A methionine on one of the target's helices sat in the middle of this binding site, with leucine and isoleucine neighbours around it and charged residues at the rim. The target was a response regulator receiver domain-containing protein from Mucilaginibacter, and the starting design was a helical minibinder of 78 residues.

Target sequence: MYDFNLACVIDDDSIARLMSEIMIFNYKISKKTITFENGKAALDYFKLFKDKPDMLPEFILLDIDMPVLNGWRFIERFARLAPDLSRKVVIYLVSASLDPHDHHRASALELVSGFIIKPVNKTALEQVVKAAMTDKNITYFGK

Starting binder: MTEEEKRREIDEFLEMARAFVERARPLSPEDKERAARALLLQAKYVAASVRGEPIPKPDSLPPYLEAGLDAALKYLLA

Predicted starting complex, target first:
């Protein structure tokens, strides 16, 4: 039994993406996880499926330290897209370091529901679930 | 934590670890080493949780895990 139907991981580190995907599934957080190695690929996907709520993630784990389109730039572009999406999507930022400036910047962004220090572990994922369930009504249909 | 809760957390980690290793098996040697390091770091966090200790900083692997890394790679990812 899974807390969510679809999660998303955006991170240029292929091992980080794989570990997050496996943990999300095996700790029963989400039935499925889609992953992207960069923010552009993710934005293209969201534009394509904006009217199909079952194809949109309920939350995103977003690495801020990506080289081509960093997580901050992704959020700027996603903010313009988010009102058009057929479901609410919340963002949890993931960073390799605890930079007080980044934490302060993240807390000012309405789309960002939390900030996680890498590596993502089970405890961090449990906090994501707790916060995301507080932000929405979740109905289980016996899966 | 009760002894039952500790056992459950360890079992969940082992099940996750088995799934991760299977997905890491076709990776390049360099990526297999990165995968093994990531998995051992998760093991460090689970051990801290089971012992009721604070979540450790995301540092490099301690020396005793570094010493075992090559053997673990050969056994788990080959």
């Amino acid at each position: 039994m899974y807390d969510f139907n679809l999660a998303c991981v955006i991170d240029d580190d292929s091992i980080a993406r794989l570990m997050s995907e496996i943990m999300i599934f095996n700790y029963k957080i989400s039935k499925k996880t889609i992953t992207f190695e960069n923010g552009k690929a993710a934005l293209d996907y969201f534009k394509l499926f904006k009217d199909k709520p079952d194809m949109l993630p309920e939350f995103i784990l977003l690495d801020i330290d990506m080289p081509v389109l960093n997580g901050w730039r992704f959020i700027e572009r996603f903010a313009r897209l988010a009102p058009d999406l057929s479901r609410k999507v919340v963002i949890y930022l993931v960073s390799a370091s605890l930079d007080p400036h980044d934490h302060h910047r993240a807390s000012a962004l309405e789309l960002v529901s939390g900030f996680i220090i890498k590596p993502v572990n089970k405890t961090a994922l449990e906090q994501v679930v707790k916060a995301a369930m507080t932000d929405k009504n979740i109905t289980y249909f016996g899966k | 934590m009760t002894e039952e809760e500790k056992r459950r957390e360890i079992d969940e980690f082992l099940e996750m670890a088995r799934a991760f290793v299977e997905r890491a098996r076709p990776l390049s040697p360099e990526d297999k080493e990165r995968a093994a390091r990531a998995l051992l770091l998760q093991a460090k966090y689970v051990a801290a949780s089971v012992r009721g200790e604070p979540i450790p900083k995301p540092d490099s692997l301690p020396p005793y895990l570094e010493a075992g890394l090559d053997a673990a790679l050969k056994y788990l990812l080959a």

Every structure and outcome here was computed rather than measured, by comparing predicted interfaces. Each variant was built from and judged against the template, meaning the best design up to that point. All mutations were in the binder.

We begin with E12P, in the binder's first helix, where Glu12 lay against target Tyr27 and formed a salt bridge with target Lys122. The variant was a far poorer predicted binder and could not be docked with confidence. Proline removed the charge and probably disturbed the helix too.

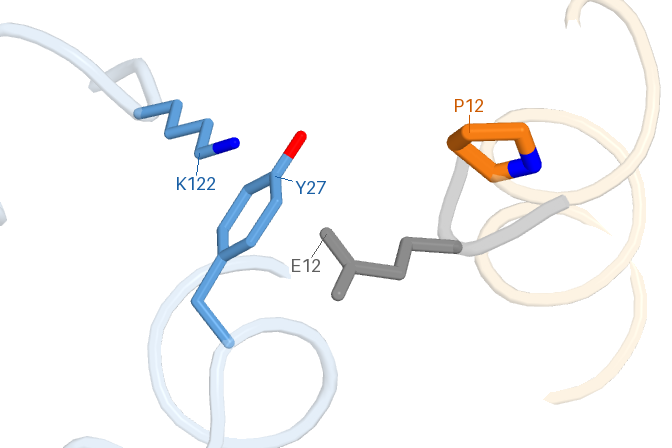
E12P beside target Tyr27 and Lys122, with the old side chain gray, the new one orange and target residues blue. The close-ups each come from a single predicted structure, whose polar contacts are dashed; the text counts only contacts that most of the models share.

E15T + M16Y + Y45M touched both interface helices. Glu15 had grazed target Asn26, Met16 had nestled among target Met19, Ile22, Met23, Asn26 and Tyr27, and Tyr45 had covered target Pro119 and Asn121. Together they made a poorer predicted binder. Thr15 and Met45 kept their predecessors' partners, but Tyr16 held only Ile22 and Met23. That made position 16 a suspect, though this variant could not separate the mutations.

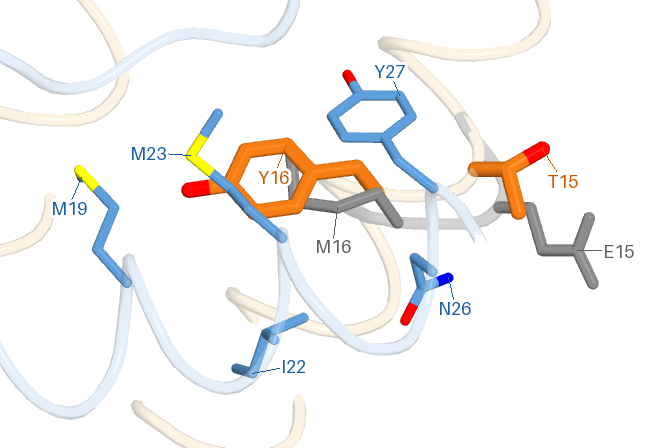
M16Y and E15T with target Met19, Ile22, Met23, Asn26 and Tyr27.

Y45T, in the second helix, shortened the side chain lying over target Pro119 and Asn121. This gave a better predicted binder, which became the template. Threonine only brushed those loop residues, and binder Pro58 lost target Lys118. The contacts did not explain the gain, but the ring was evidently dispensable here.

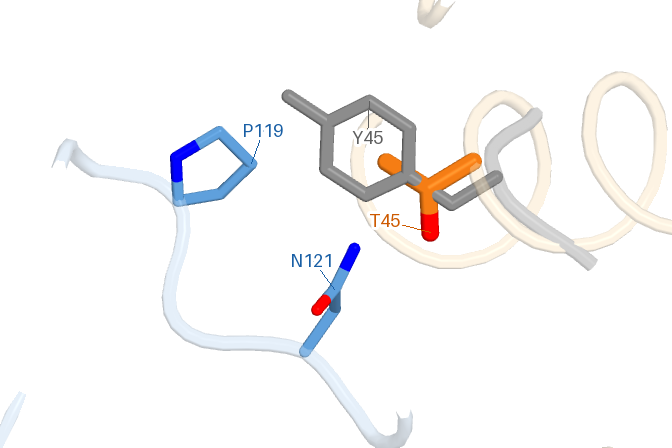
Y45T next to target Pro119 and Asn121.

In F13M + F20Y + A38T, the original Phe13 had skimmed target Tyr27, Phe20 had rested on target Leu18, Met19 and Ile22, and Ala38 had just reached target Ile15 and Met19. The result was a far poorer predicted binder with no reliable placement. A hydroxyl at position 20 may have suited that greasy patch badly, but any of the mutations could have contributed.

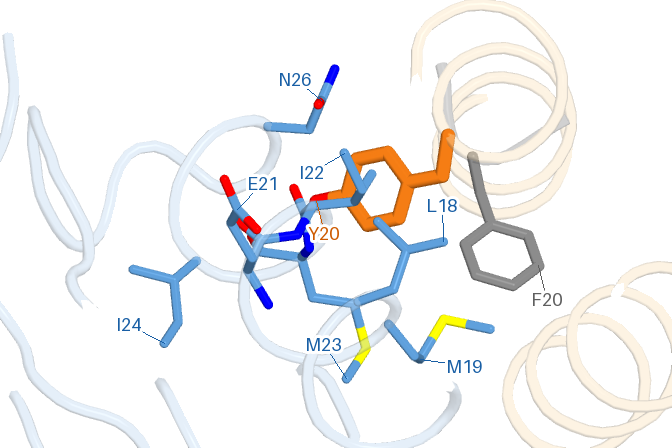
F20Y, laid onto the template's pose, with target Leu18, Met19, Glu21, Ile22, Met23, Ile24 and Asn26.

E12K + F20M + D31W replaced the glutamate paired with target Lys122, the same phenylalanine, and an aspartate that skirted target Ile15. It was a much poorer predicted binder, and its position on the target was uncertain. Lysine facing lysine could have been repulsive, although the other mutations clouded that reading.

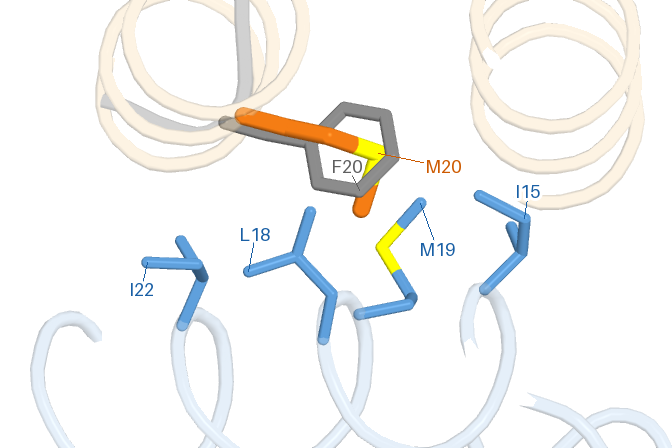
F20M, overlaid on the template's pose, with target Ile15, Leu18, Met19 and Ile22.

A35L enlarged a second-helix alanine that lightly touched target Ile15. A far poorer predicted binder emerged. Leu35 reached target Leu18, but binder Phe20 lost that residue, and binder Met16 lost target Met19 and Ile22. The added bulk seemed to lever the first helix away from its partners.

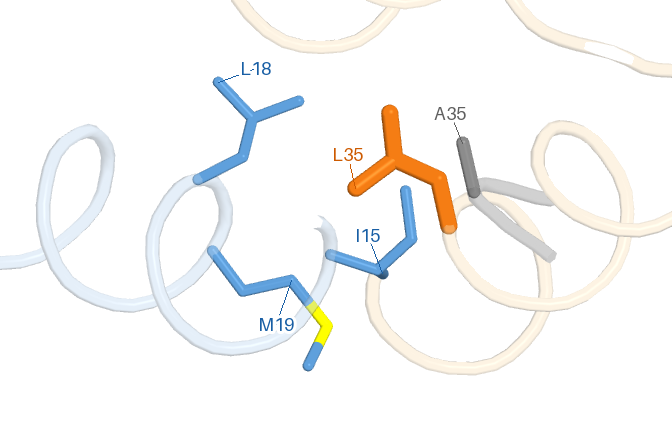
A35L near target Ile15, Leu18 and Met19.

F13E put an acid where a first-helix phenylalanine had glanced off target Tyr27. This variant was a much poorer predicted binder. Glu13 hydrogen-bonded to Tyr27, yet binder Gln42 lost both target Met19 and its hydrogen bond to the backbone of target Val120. Phe13 may have mattered mainly by supporting the binder's own fold.

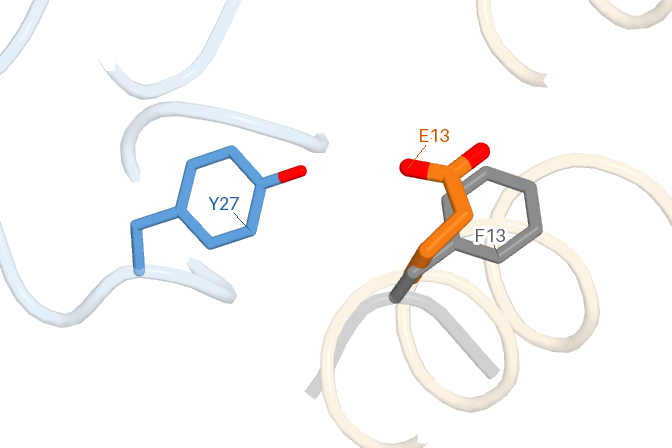
F13E beside target Tyr27.

With A35I, the alanine at the edge of target Ile15 became a branched residue. The outcome was a far poorer predicted binder, without a trustworthy pose. As with leucine, there was probably too little room.

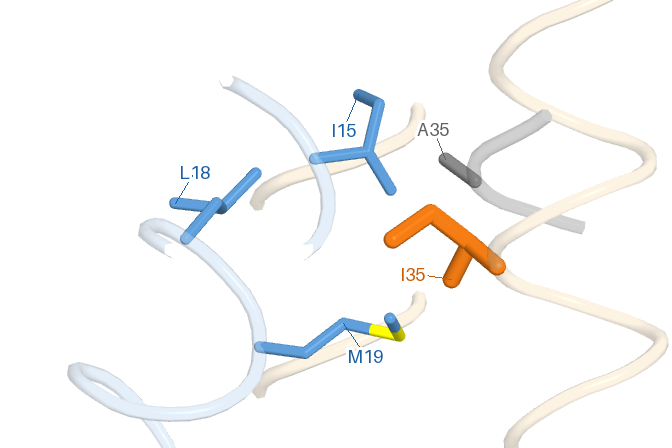
A35I with target Ile15, Leu18 and Met19.

M16Q swapped the methionine spanning target Met19 through Tyr27 for a polar side chain of similar length. It made a much poorer predicted binder. Gln16 kept most partners and hydrogen-bonded to Tyr27, but both it and binder Leu39 lost touch with Met19. A hydrogen bond apparently could not replace nonpolar contact at the centre of the site.

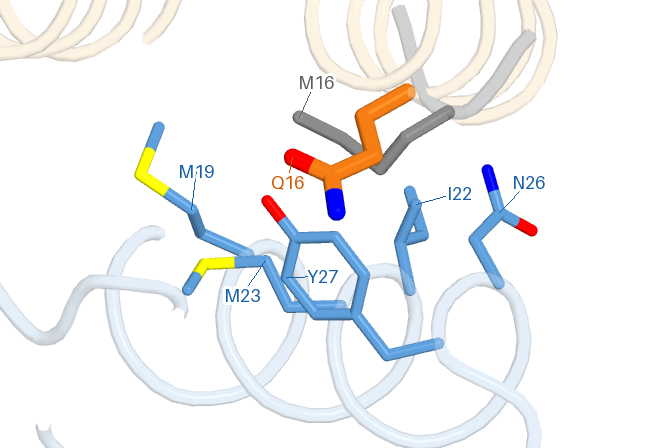
M16Q among target Met19, Ile22, Met23, Asn26 and Tyr27.

F20L exchanged the ring over target Leu18, Met19 and Ile22 for a smaller hydrophobic group. The variant came out a poorer predicted binder. Leu20 retained those partners, but despite some gains elsewhere, binder Met16, Leu39 and Gln42 lost target Asn26, Met19 and Asn121, respectively. Leucine probably filled the space less completely, letting the interface shift.

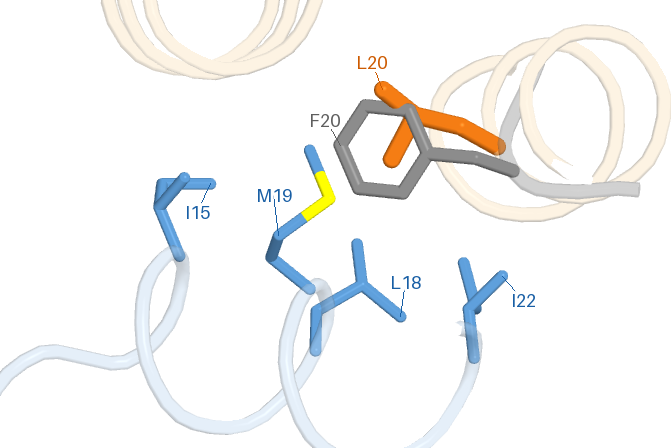
F20L against target Ile15, Leu18, Met19 and Ile22.

A35F placed a ring where alanine had only grazed target Ile15. This was a far poorer predicted binder. Phe35 lay against target Ile15, Leu18 and Met19, while binder Met16 and Phe20 lost the same contacts as with A35L. The ring seemingly won its own contacts at the expense of more valuable ones.

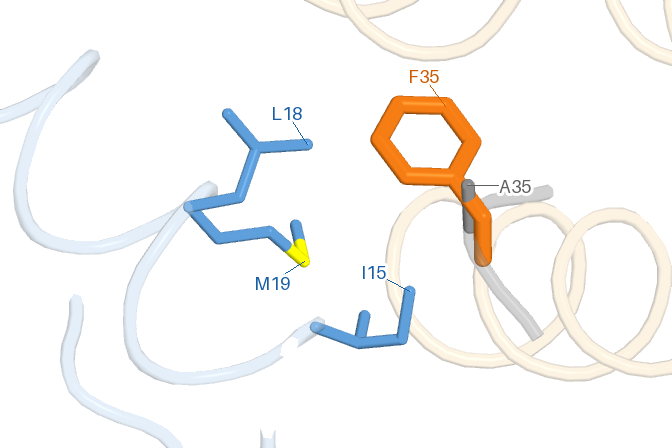
A35F alongside target Ile15, Leu18 and Met19.

Q42M altered a second-helix glutamine that touched target Met19, Met23 and Asn121 and hydrogen-bonded to the backbone of target Val120. It yielded a poorer predicted binder. Met42 kept Met23 and Asn121 but lost Met19 and the hydrogen bond. Without an amide, it presumably could not anchor the target's loop.

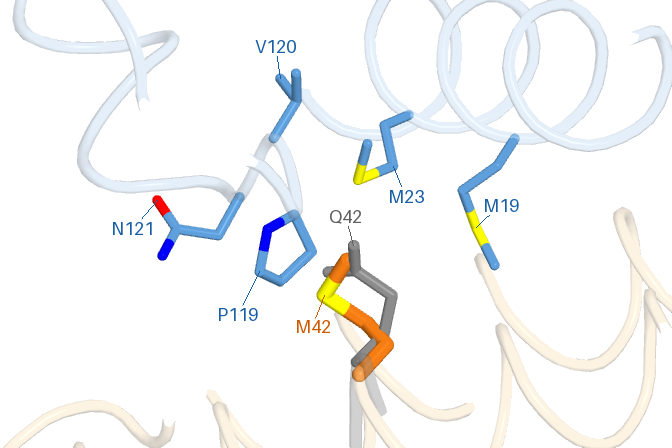
Q42M with target Met19, Met23, Pro119, Val120 and Asn121.

Q42I gave that same glutamine, the partner of target Val120, a branched replacement. Here we got a far poorer predicted binder. Ile42 touched target Met19, Met23, Pro119 and Asn121, but made no hydrogen bond. That shared loss likely hurt both variants, and isoleucine's stiffer shape may have added to the cost.

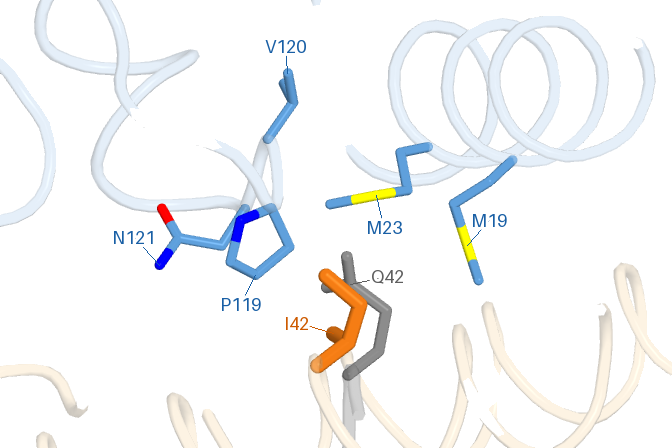
Q42I amid target Met19, Met23, Pro119, Val120 and Asn121.

M16Y, now alone, replaced the methionine bridging target Met19, Ile22, Met23, Asn26 and Tyr27. It proved a much poorer predicted binder. Tyr16 again held only Ile22 and Met23, while binder Leu39 lost target Met19 and binder Gln42 lost target Met23 and Asn121. A rigid ring probably could not follow the surface as methionine did.

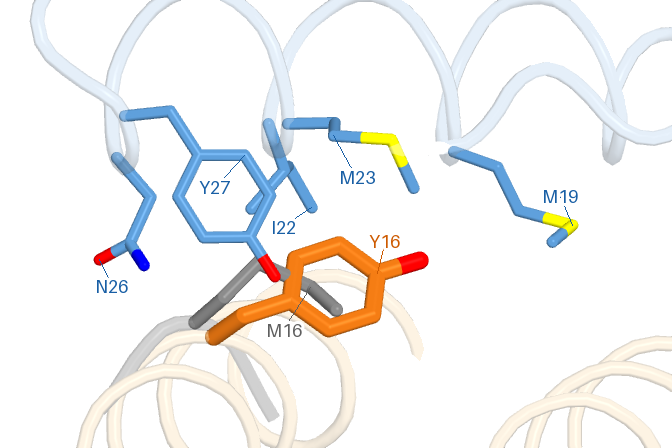
M16Y facing target Met19, Ile22, Met23, Asn26 and Tyr27.

M16F + R23P + L27I changed that methionine, an arginine that leaned on target Leu18 and Ile22 and paired with target Glu21, and a loop leucine near target Ile15 and Leu18. The combination was a far poorer predicted binder and found no convincing pose. Another ring at 16, a lost salt bridge and a proline within a helix were all plausible causes.

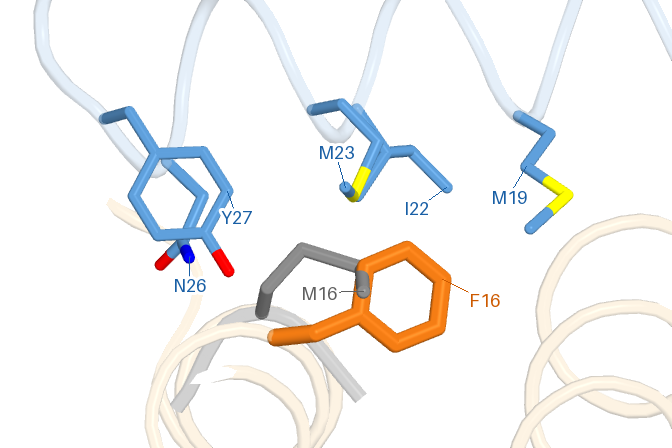
M16F with target Met19, Ile22, Met23, Asn26 and Tyr27.

F20T put a small polar residue in place of the ring covering target Leu18, Met19 and Ile22. A much poorer predicted binder resulted. Thr20 scarcely reached Met19 and Ile22, and binder Met16 and Leu39 also lost Met19. Alongside F20L, this suggested that the penalty grew as hydrophobic bulk shrank.

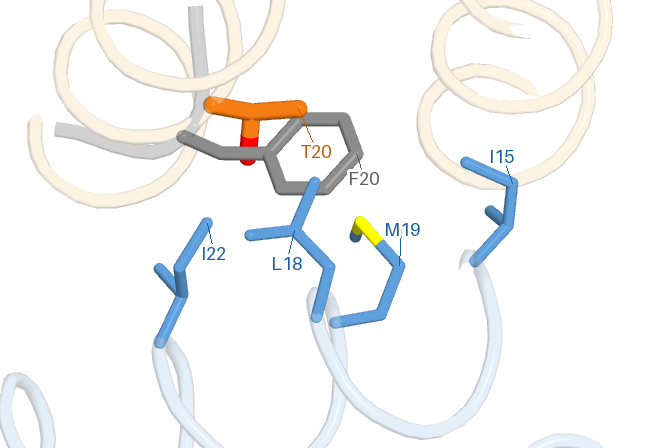
F20T near target Ile15, Leu18, Met19 and Ile22.

E66R reversed a charge in the third helix, where Glu66 had no consistent contact with the target. The variant was a better predicted binder and became the template, with Thr45 retained. Arg66 also stayed clear of the target, while binder Ala35 settled against target Ile15. Any effect was presumably indirect, and the contacts left it unexplained.

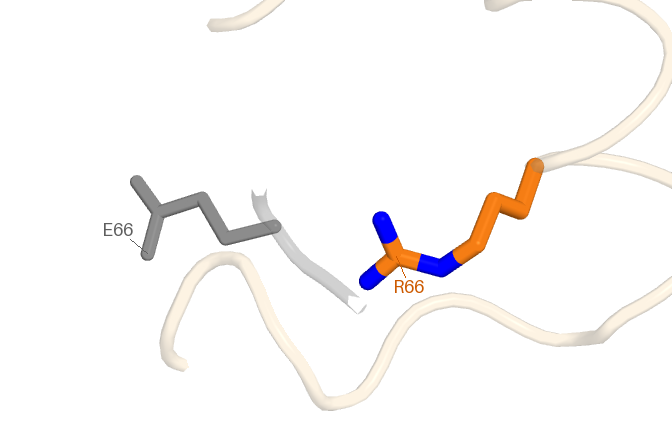
E66R, with the old binder laid onto the new pose and no target residue close enough to draw.

T45Y + S49H + P54S restored tyrosine where Thr45 now rested on target Asn121, and changed a second-helix serine and a loop proline that made no lasting target contact. This was a better predicted binder, and all three mutations were carried forward. Tyr45 lay on target Pro119, His49 brushed target Thr123, and Ser54 remained apart. Binder Glu9 gained a salt bridge to target Lys122, while binder Gln42 lost target Met23. The new charge pair may have helped, but no single mutation could be credited, especially as removing Tyr45 had helped earlier.

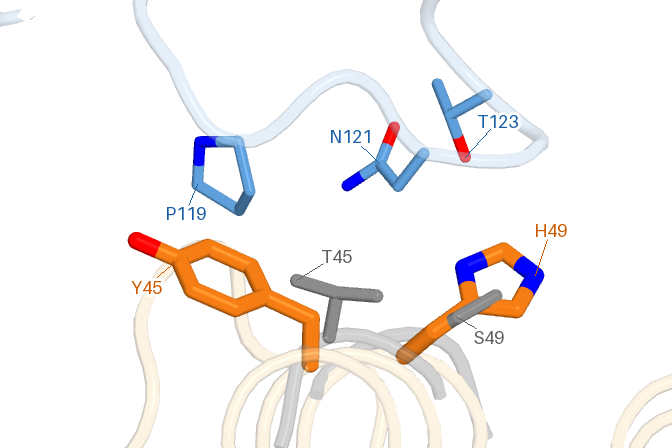
T45Y and S49H with target Pro119, Asn121 and Thr123.

E12R + M16I + R34E changed the glutamate paired with target Lys122, the methionine beside target Met19, and a second-helix arginine that paired with target Asp13 and touched target Ile15. It was a far poorer predicted binder, with no dependable pose. Both reversals would have set like charges face to face, though their cost could not be separated from that of Ile16.

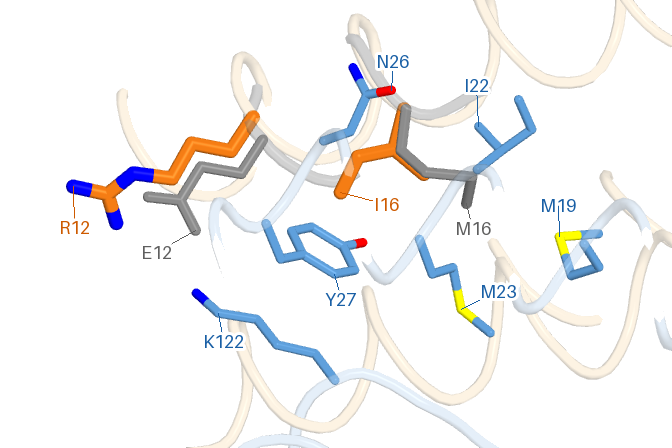
M16I and E12R, laid onto the template's pose, with target Met19, Ile22, Met23, Asn26, Tyr27 and Lys122.

The best design overall therefore differed from the start by S49H + P54S + E66R, with position 45 back at tyrosine. It was a far better predicted binder than the starting design, and its interface was modelled with confidence.

Final binder: MTEEEKRREIDEFLEMARAFVERARPLSPEDKERAARALLLQAKYVAAHVRGESIPKPDSLPPYLRAGLDAALKYLLA

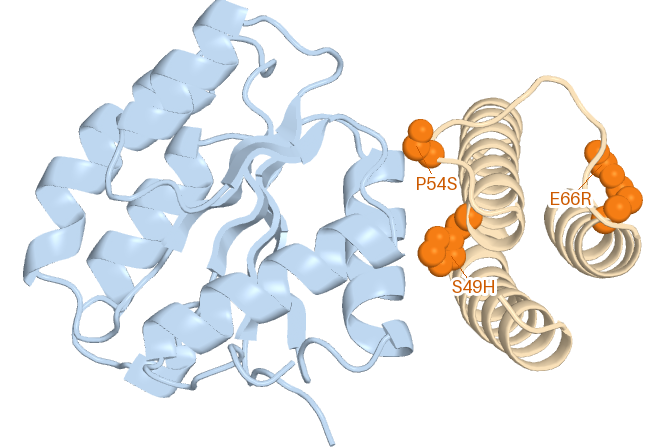
The final complex, with the target pale blue, the binder pale orange and side chains that differ from the start as orange spheres.

So what did this target want? The predictions favored a closely fitted hydrophobic centre around target Met19, with a flexible methionine at binder position 16, a full phenylalanine ring at 20 and Leu39 alongside. They favored a small alanine at 35, phenylalanine over an acid at 13, and glutamine at 42 to hydrogen-bond with the backbone of target Val120. Binder Leu41 and Tyr45 covered target Pro119, although position 45 also accepted threonine.

At the rim, the favored design matched charges: binder Glu9 and Glu12 with target Lys122, binder Arg23 with target Glu21, and binder Arg34 with target Asp13. The predictions argued against bulk at 35, polar or aromatic replacements at 16, smaller residues at 20 and hydrophobic substitutes at 42. With less certainty, they also discouraged prolines in the first helix and reversals of those paired charges.